Designing a minibinder for a site of mixed polarity

The site on 2-amino-4-hydroxy-6-hydroxymethyldihydropteridine diphosphokinase from Gammaproteobacteria posed a problem of mixed chemistry. Leucine, methionine and isoleucine lay among charged and polar residues, so a binder had to cover hydrophobic surface without stranding polar groups away from water. All structures and outcomes here were computed, and none was tested by experiment.

The target sequence was: MKEELARVIKVVVGIGSNIDPDKNIALALDALDMHFQDLRLSPVYESEAIGFAGDAFINLVAAFHTEEPVGAVQRTLKQIEASSGRTGLESKHSGRTLDIDILTYGDVVGEVEGISLPRGEITENAYVLLPLAELEPNERHPALNVSYAELWEKYDRTQQLHRVAFSWRDRTF

The starting binder, 80 residues long, was: DRHRRRREEFQREGERLQGMNEDEQREEARRFRERFQRRYGDDNPFKIPDESPDEQDDRFLQLMKVAYLLLLDQRAQAAQ

In silico complex, binder last:
């Protein structure tokens, strides 16, 4: 006999880098693919640097599935971020070798294991919302119960973003 | 499946790095990458176009370390 009740949770993460992004994002994708199953990726976007004289950020959104609790997912993401720490020239206020942030963990709303879900940047930052809406147009924001395509439709689009080519494992996005 | 086997390879090789200094770790990563390339050939999923051998060794070392840290976390959770 076997138990039929398995909880598989969809997790959506935002990924960003403005230091060696080709290398650091590829590392992130390799590590996510190695640890999780069913990795799906949004188009990749470049935005103007935040702050003075910084390099442009490269952002995308990824979705995957897990049976692990959100705390374990967060620890995994922190270890992947830590592995990207070889820059030597990071600016204290503008440089990010790799950021991977949980945007949603299933339909969870609230603070769980110190993690606020869904992440506020989904509705605050175009570099999160646009790729998210492209990857998951019909999924609903867990707290607002509005699809990401609809949220993007209403979004103030003054921030400049443009899609860029990105290569990973002989794929271009 | 193939994802599980590759993950387990990286975990085992990452564990072998424990106790090694940085130079020893880089040499072990080079040896693992070479074995991995012989085993998978053109099906090696970690190739990046125009990446030098030194860059590939560095990426393998980083993936080995991440894989081991994730294994340690899994072991810690199972002990609860």
């Amino acid at each position: 006999m076997k138990e039929e009740l398995a909880r598989v949770i969809k997790v959506v993460v935002g990924i960003g880098s403005n230091i060696d992004p080709d290398k650091n994002i590829a590392l992130a994708l390799d590590a996510l693919d190695m640890h999780f199953q069913d990795l799906r990726l949004s188009p990749v976007y470049e935005s103007e640097a935040i702050g003075f004289a910084g390099d442009a950020f490269i952002n995308l959104v990824a979705a995957f599935h897990t049976e692990e609790p959100v705390g374990a997912v967060q620890r995994t993401l922190k270890q992947i971020e830590a592995s990207s720490g070889r820059t030597g020239l990071e600016s204290k206020h503008s440089g990010r070798t790799l950021d991977i942030d949980i945007l949603t963990y299933g339909d969870v709303v609230g603070e769980v294991e110190g993690i606020s879900l869904p992440r506020g940047e989904i509705t605050e930052n175009a570099y999160v919302l646009l790729p998210l809406a492209e990857l998951e147009p019909n999924e609903r924001h867990p707290a607002l119960n509005v699809s990401y395509a609809e949220l993007w439709e209403k979004y103030d689009r003054t921030q400049q973003l443009h899609r860029v080519a990105f290569s990973w494992r002989d794929r271009t996005f | 499946d193939r994802h599980r086997r590759r993950r387990e390879e990286f975990q085992r090789e990452g564990e072998r790095l424990q106790g090694m200094n940085e130079d020893e770790q880089r040499e072990e990563a080079r040896r693992f990458r070479e074995r991995f390339q012989r085993r998978y050939g053109d099906d090696n999923p970690f190739k990046i176009p125009d990446e030098s051998p030194d860059e590939q060794d560095d990426r393998f070392l980083q993936l080995m370390k991440v894989a081991y840290l994730l294994l340690l976390d899994q072991r810690a959770q199972a002990a609860q």

The binder's third helix lay across a helical face of the target that included Leu27, Met34 and Arg75. Its first helix also reached Met34, and one of its loops met target Arg169.

The first candidate carried Q62M in the third helix, where Gln62 rested on target Leu27. The substitution was predicted to be neutral for binding and was not kept. Methionine touched the same leucine, and its greater hydrophobicity apparently added little.

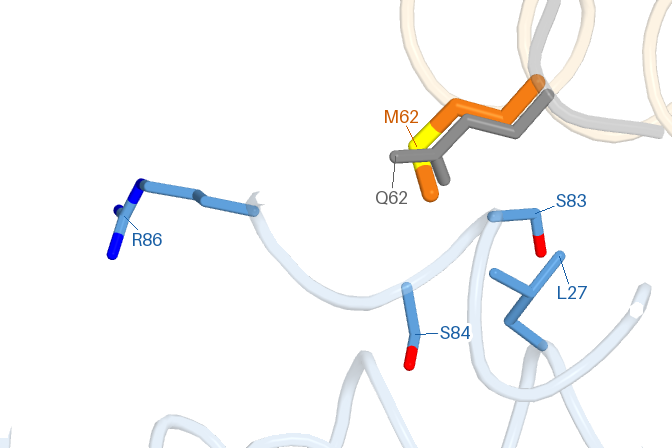
Q62M is shown with target Leu27, Ser83, Ser84 and Arg86, with the old side chain gray, the new one orange and target residues blue. In every panel, a dashed line is a polar contact in that particular model; the text goes by what most predictions agree on, which may be fewer bonds.

L69Y and L70I came together in the same helix. Leu69 had grazed target Gln79, while Leu70 lay against His35, Thr76 and Gln79. With this pair, predicted engagement was greatly enhanced, and the candidate became the running best. Tyr69 remained peripheral, and Ile70 kept Thr76 and Gln79 but left His35. Binder Arg7 now met that histidine, and binder Gln74 hydrogen-bonded to target Glu68. Isoleucine branches nearer the backbone than leucine and may have fitted better, though this comparison could not separate the substitutions.

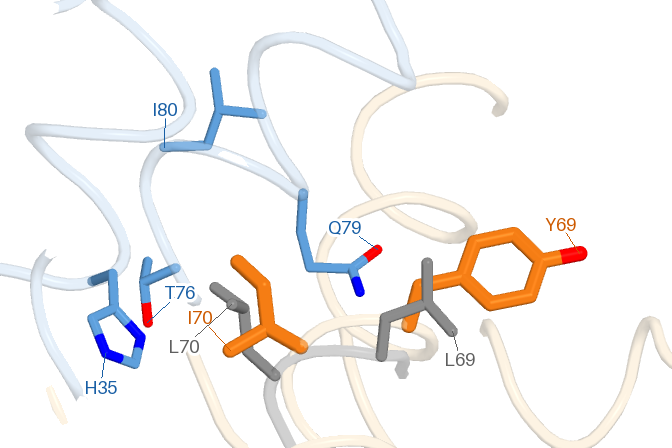
L70I and L69Y are shown with target His35, Thr76, Gln79 and Ile80.

I48S replaced a loop isoleucine that leaned on target Arg169. Predicted affinity turned out higher, and the substitution was carried forward. Ser48 only brushed the arginine, while binder His3 gained a hydrogen bond to the backbone of target Asp33. A purely hydrocarbon side chain may have been ill suited to this charged neighborhood.

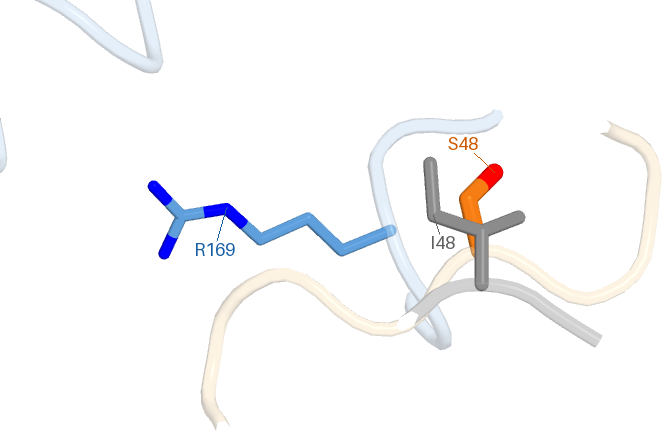
I48S is shown beside target Arg169.

The next candidate combined H3N and A67K. In the first helix, His3 hydrogen-bonded to the backbone of target Asp33 and Phe36, and in the third, Ala67 touched target Met34. The pair was computed to be unfavorable for binding and was dropped. Asn3 kept only the Asp33 bond, while Lys67 touched Met34 and bonded to target His35. Binder Arg7 shifted its hydrogen bond from the backbone of His35 to that of Met34. The new bonds apparently did not repay the lost ones.

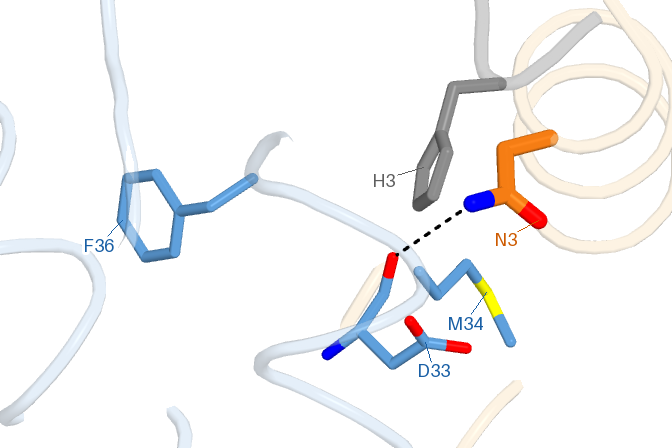
H3N is shown with target Asp33, Met34 and Phe36.

F10A and P49Y altered a first-helix phenylalanine lying on target Met34 and a loop proline skimming target Arg169 and Asp170. With both, modelled engagement was impaired, and the running best stood. Ala10 still reached Met34, and Tyr49 settled against Asp170. Removing an aromatic ring from beside methionine plausibly cost hydrophobic burial, although the tyrosine could also have been responsible.

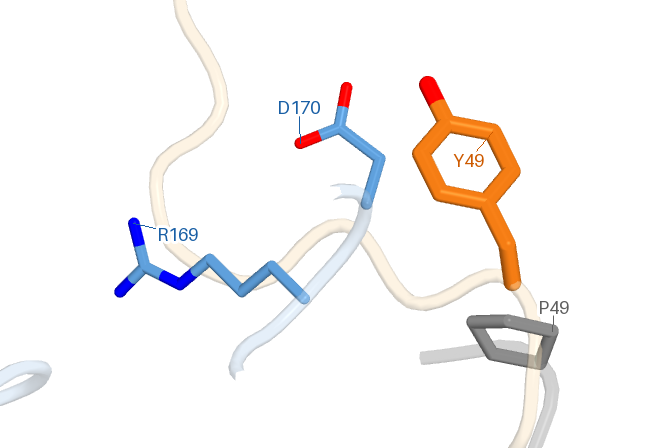
P49Y is shown with target Arg169 and Asp170.

P49E changed the same proline, together with D73W in the third helix, where Asp73 formed a salt bridge with target Arg75. Predicted affinity turned out far lower, and neither was kept. Glu49 found no lasting partner, and Trp73 lay against Arg75 with no charge to offer it. The lost ion pair was the likeliest cause, though it was not tested alone.

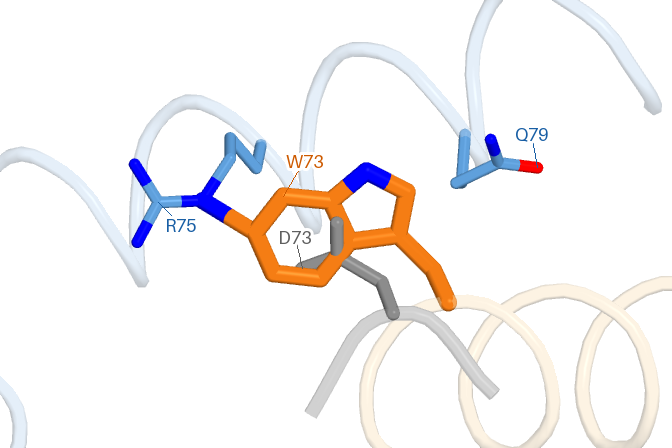
D73W is shown with target Arg75 and Gln79.

Q62H and I70M replaced Gln62, then touching target Leu27 and Thr87, and Ile70, seated on Thr76 and Gln79. The combination was predicted to be unfavorable and was set aside. His62 met Leu27 and Ser83, while Met70 kept Thr76 and exchanged Gln79 for target His35 and Ile80. Flexible methionine may have fitted less snugly than isoleucine, but the histidine's share was unknown.

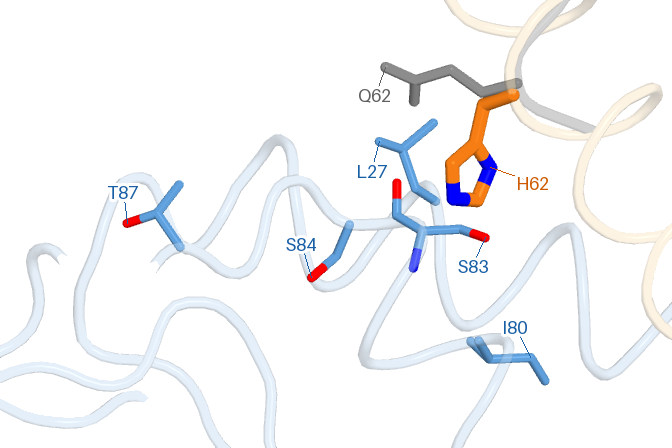
Q62H is shown with target Leu27, Ile80, Ser83, Ser84 and Thr87.

E22G removed a second-helix glutamate that scarcely reached target Leu89. Predicted engagement was preserved, and the running best stayed as it was. Gly22 made no persistent contact, which suggested that this position contributed little to the interface.

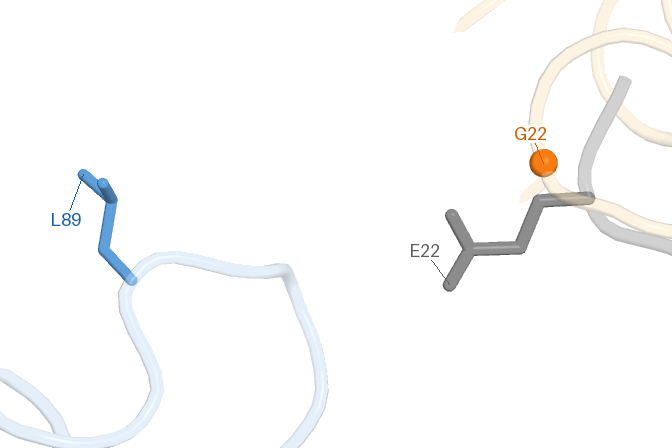
E22G is shown with target Leu89.

S48Y and P49D changed neighboring loop residues, both in faint contact with target Arg169 and the proline also with Asp170. Computed affinity turned out higher, making this the running best. Tyr48 lay along Arg169 and hydrogen-bonded to target Asp30 and Trp168. Asp49 had no stable partner, but binder Lys47 now rested on Asp170. Tyrosine offered a hydroxyl, as serine had, on a ring long enough to bridge two parts of the target. That probably helped, although an effect of Asp49 on the loop could not be excluded.

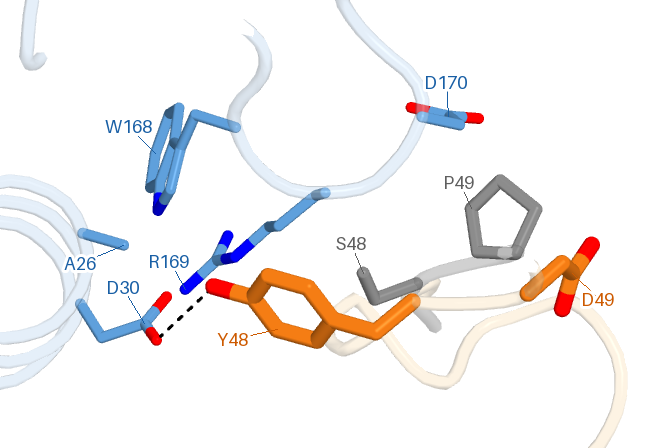
S48Y and P49D are shown with target Ala26, Asp30, Trp168, Arg169 and Asp170.

D73E lengthened the acid paired with target Arg75 by one methylene group. It was predicted to be unfavorable for binding and was not retained. Glu73 kept both the packing and the salt bridge, so the contacts did not explain the result. A longer side chain may have cost more entropy to hold in place.

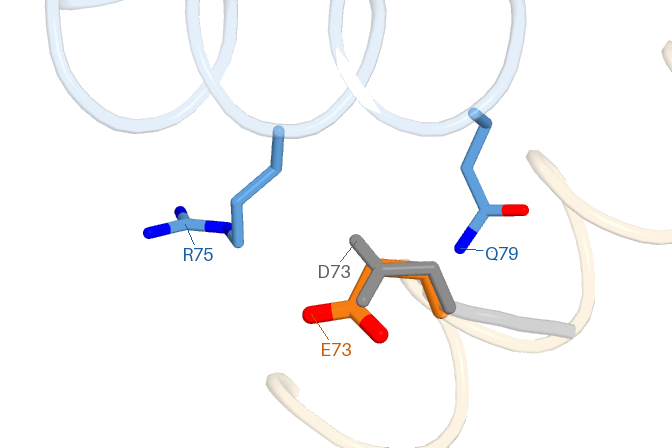
D73E is shown with target Arg75 and Gln79.

K47S was then paired with Q74E. In the loop, Lys47 lay against target Asp170, their backbones hydrogen-bonded, while Gln74 in the third helix now only grazed target His35 and Glu68. Modelled engagement was impaired, and the pair was discarded. Ser47 lost Asp170, Glu74 placed a negative charge near Glu68, and binder Tyr48 lost its bond to Trp168. Both repulsion and a loosened loop could have contributed.

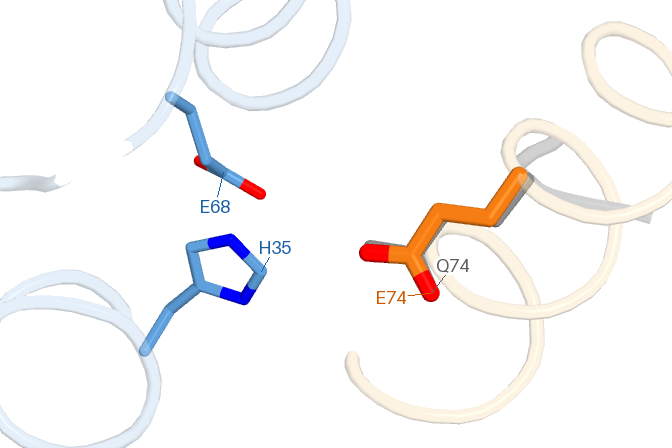
Q74E is shown with target His35 and Glu68.

I70L restored the starting leucine where Ile70 sat on target Thr76 and Gln79. Predicted affinity turned out far lower, so isoleucine stayed. Leu70 touched the same two residues, but binder Val66 lost contact with target Ile80. Because the two side chains are isomers, this single substitution pointed to shape, with the position of the branch perhaps governing how the helix was seated.

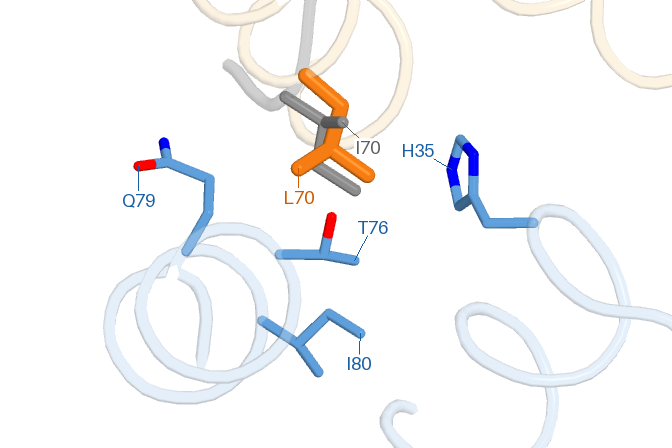
I70L is shown with target His35, Thr76, Gln79 and Ile80.

Y69A removed the ring of Tyr69, which lightly touched target Gln79. It was computed to be neutral for binding, and the running best kept tyrosine. Ala69 was equally peripheral. Together with the preceding candidate, this suggested that the earlier gain from L69Y and L70I had come mainly from isoleucine.

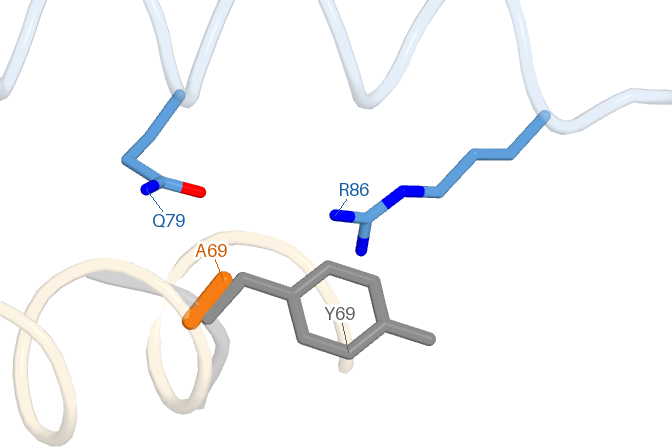
Y69A is shown with target Gln79 and Arg86.

L63R and A67L enlarged two third-helix residues. Leu63 covered target Leu27, Asp30 and Met34, and Ala67 now just reached Met34. With both substitutions, predicted engagement was impaired, and neither was adopted. Arg63 kept those contacts and added a salt bridge to Asp30 and a hydrogen bond to the backbone of target Ala26. Leu67 pressed on Met34, while binder Tyr48 lost its bond to Trp168. Crowding, or the cost of stripping water from arginine, may have outweighed the added contacts.

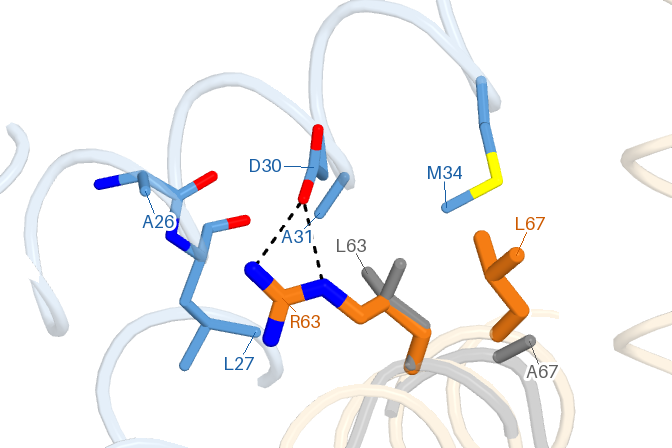
L63R and A67L are shown with target Ala26, Leu27, Asp30, Ala31 and Met34.

Another candidate joined K47S with I70P, replacing the lysine on target Asp170 and the isoleucine on Thr76 and Gln79. Predicted affinity turned out lower, and the running best was unchanged. Ser47 had no lasting contact, the loop lost several interactions with target Arg169, and Pro70 touched only His35. Proline lacks an amide hydrogen and may have distorted the helix, though either substitution could have done harm.

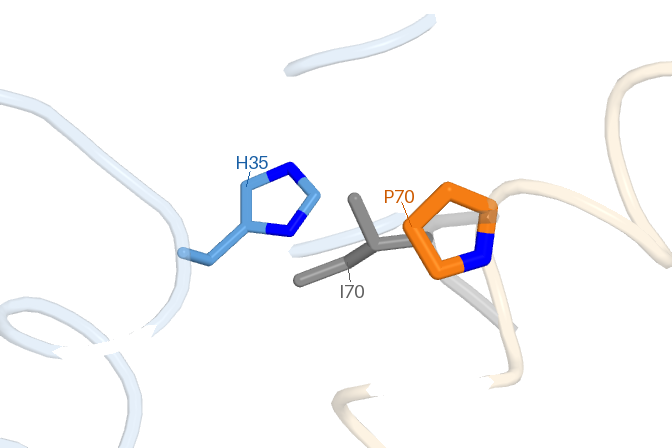
I70P is shown near target His35, with the old binder laid onto the new pose.

The best design overall carried I48Y, P49D, L69Y and L70I relative to the start. It was predicted to bind far better, and its interface was modelled with confidence.

Its sequence was: DRHRRRREEFQREGERLQGMNEDEQREEARRFRERFQRRYGDDNPFKYDDESPDEQDDRFLQLMKVAYYILLDQRAQAAQ

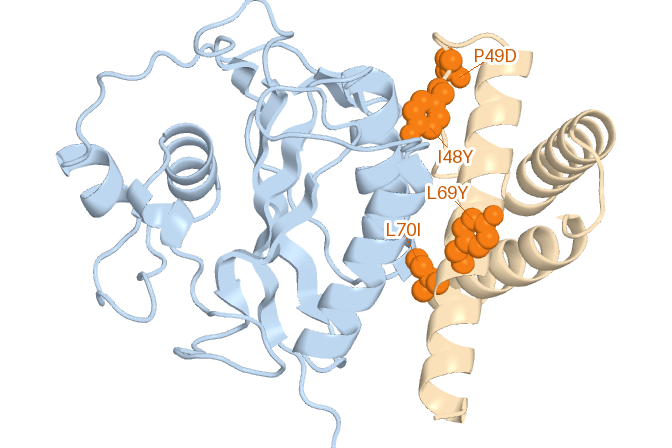
The final complex is shown with the target pale blue, the binder pale orange and side chains that differ from the start as orange spheres.

The predictions favored a binder with isoleucine at position 70, against target Thr76 and Gln79, and a short acid, aspartate, at 73, paired with target Arg75. Even close chemical relatives fared worse at both. With less certainty, since the evidence came from paired substitutions, they favored binder Phe10 and Leu63 over target Met34, and a loop in which Lys47 held target Asp170 while Tyr48 linked Asp30, Trp168 and Arg169. Binder positions 22, 62 and 69 each tolerated the single substitution tried. The results argued against leucine at 70 and glutamate at 73, and more tentatively against methionine or proline at 70, losing the charge at 73, placing an acid beside target Glu68, or adding bulk and charge around target Met34.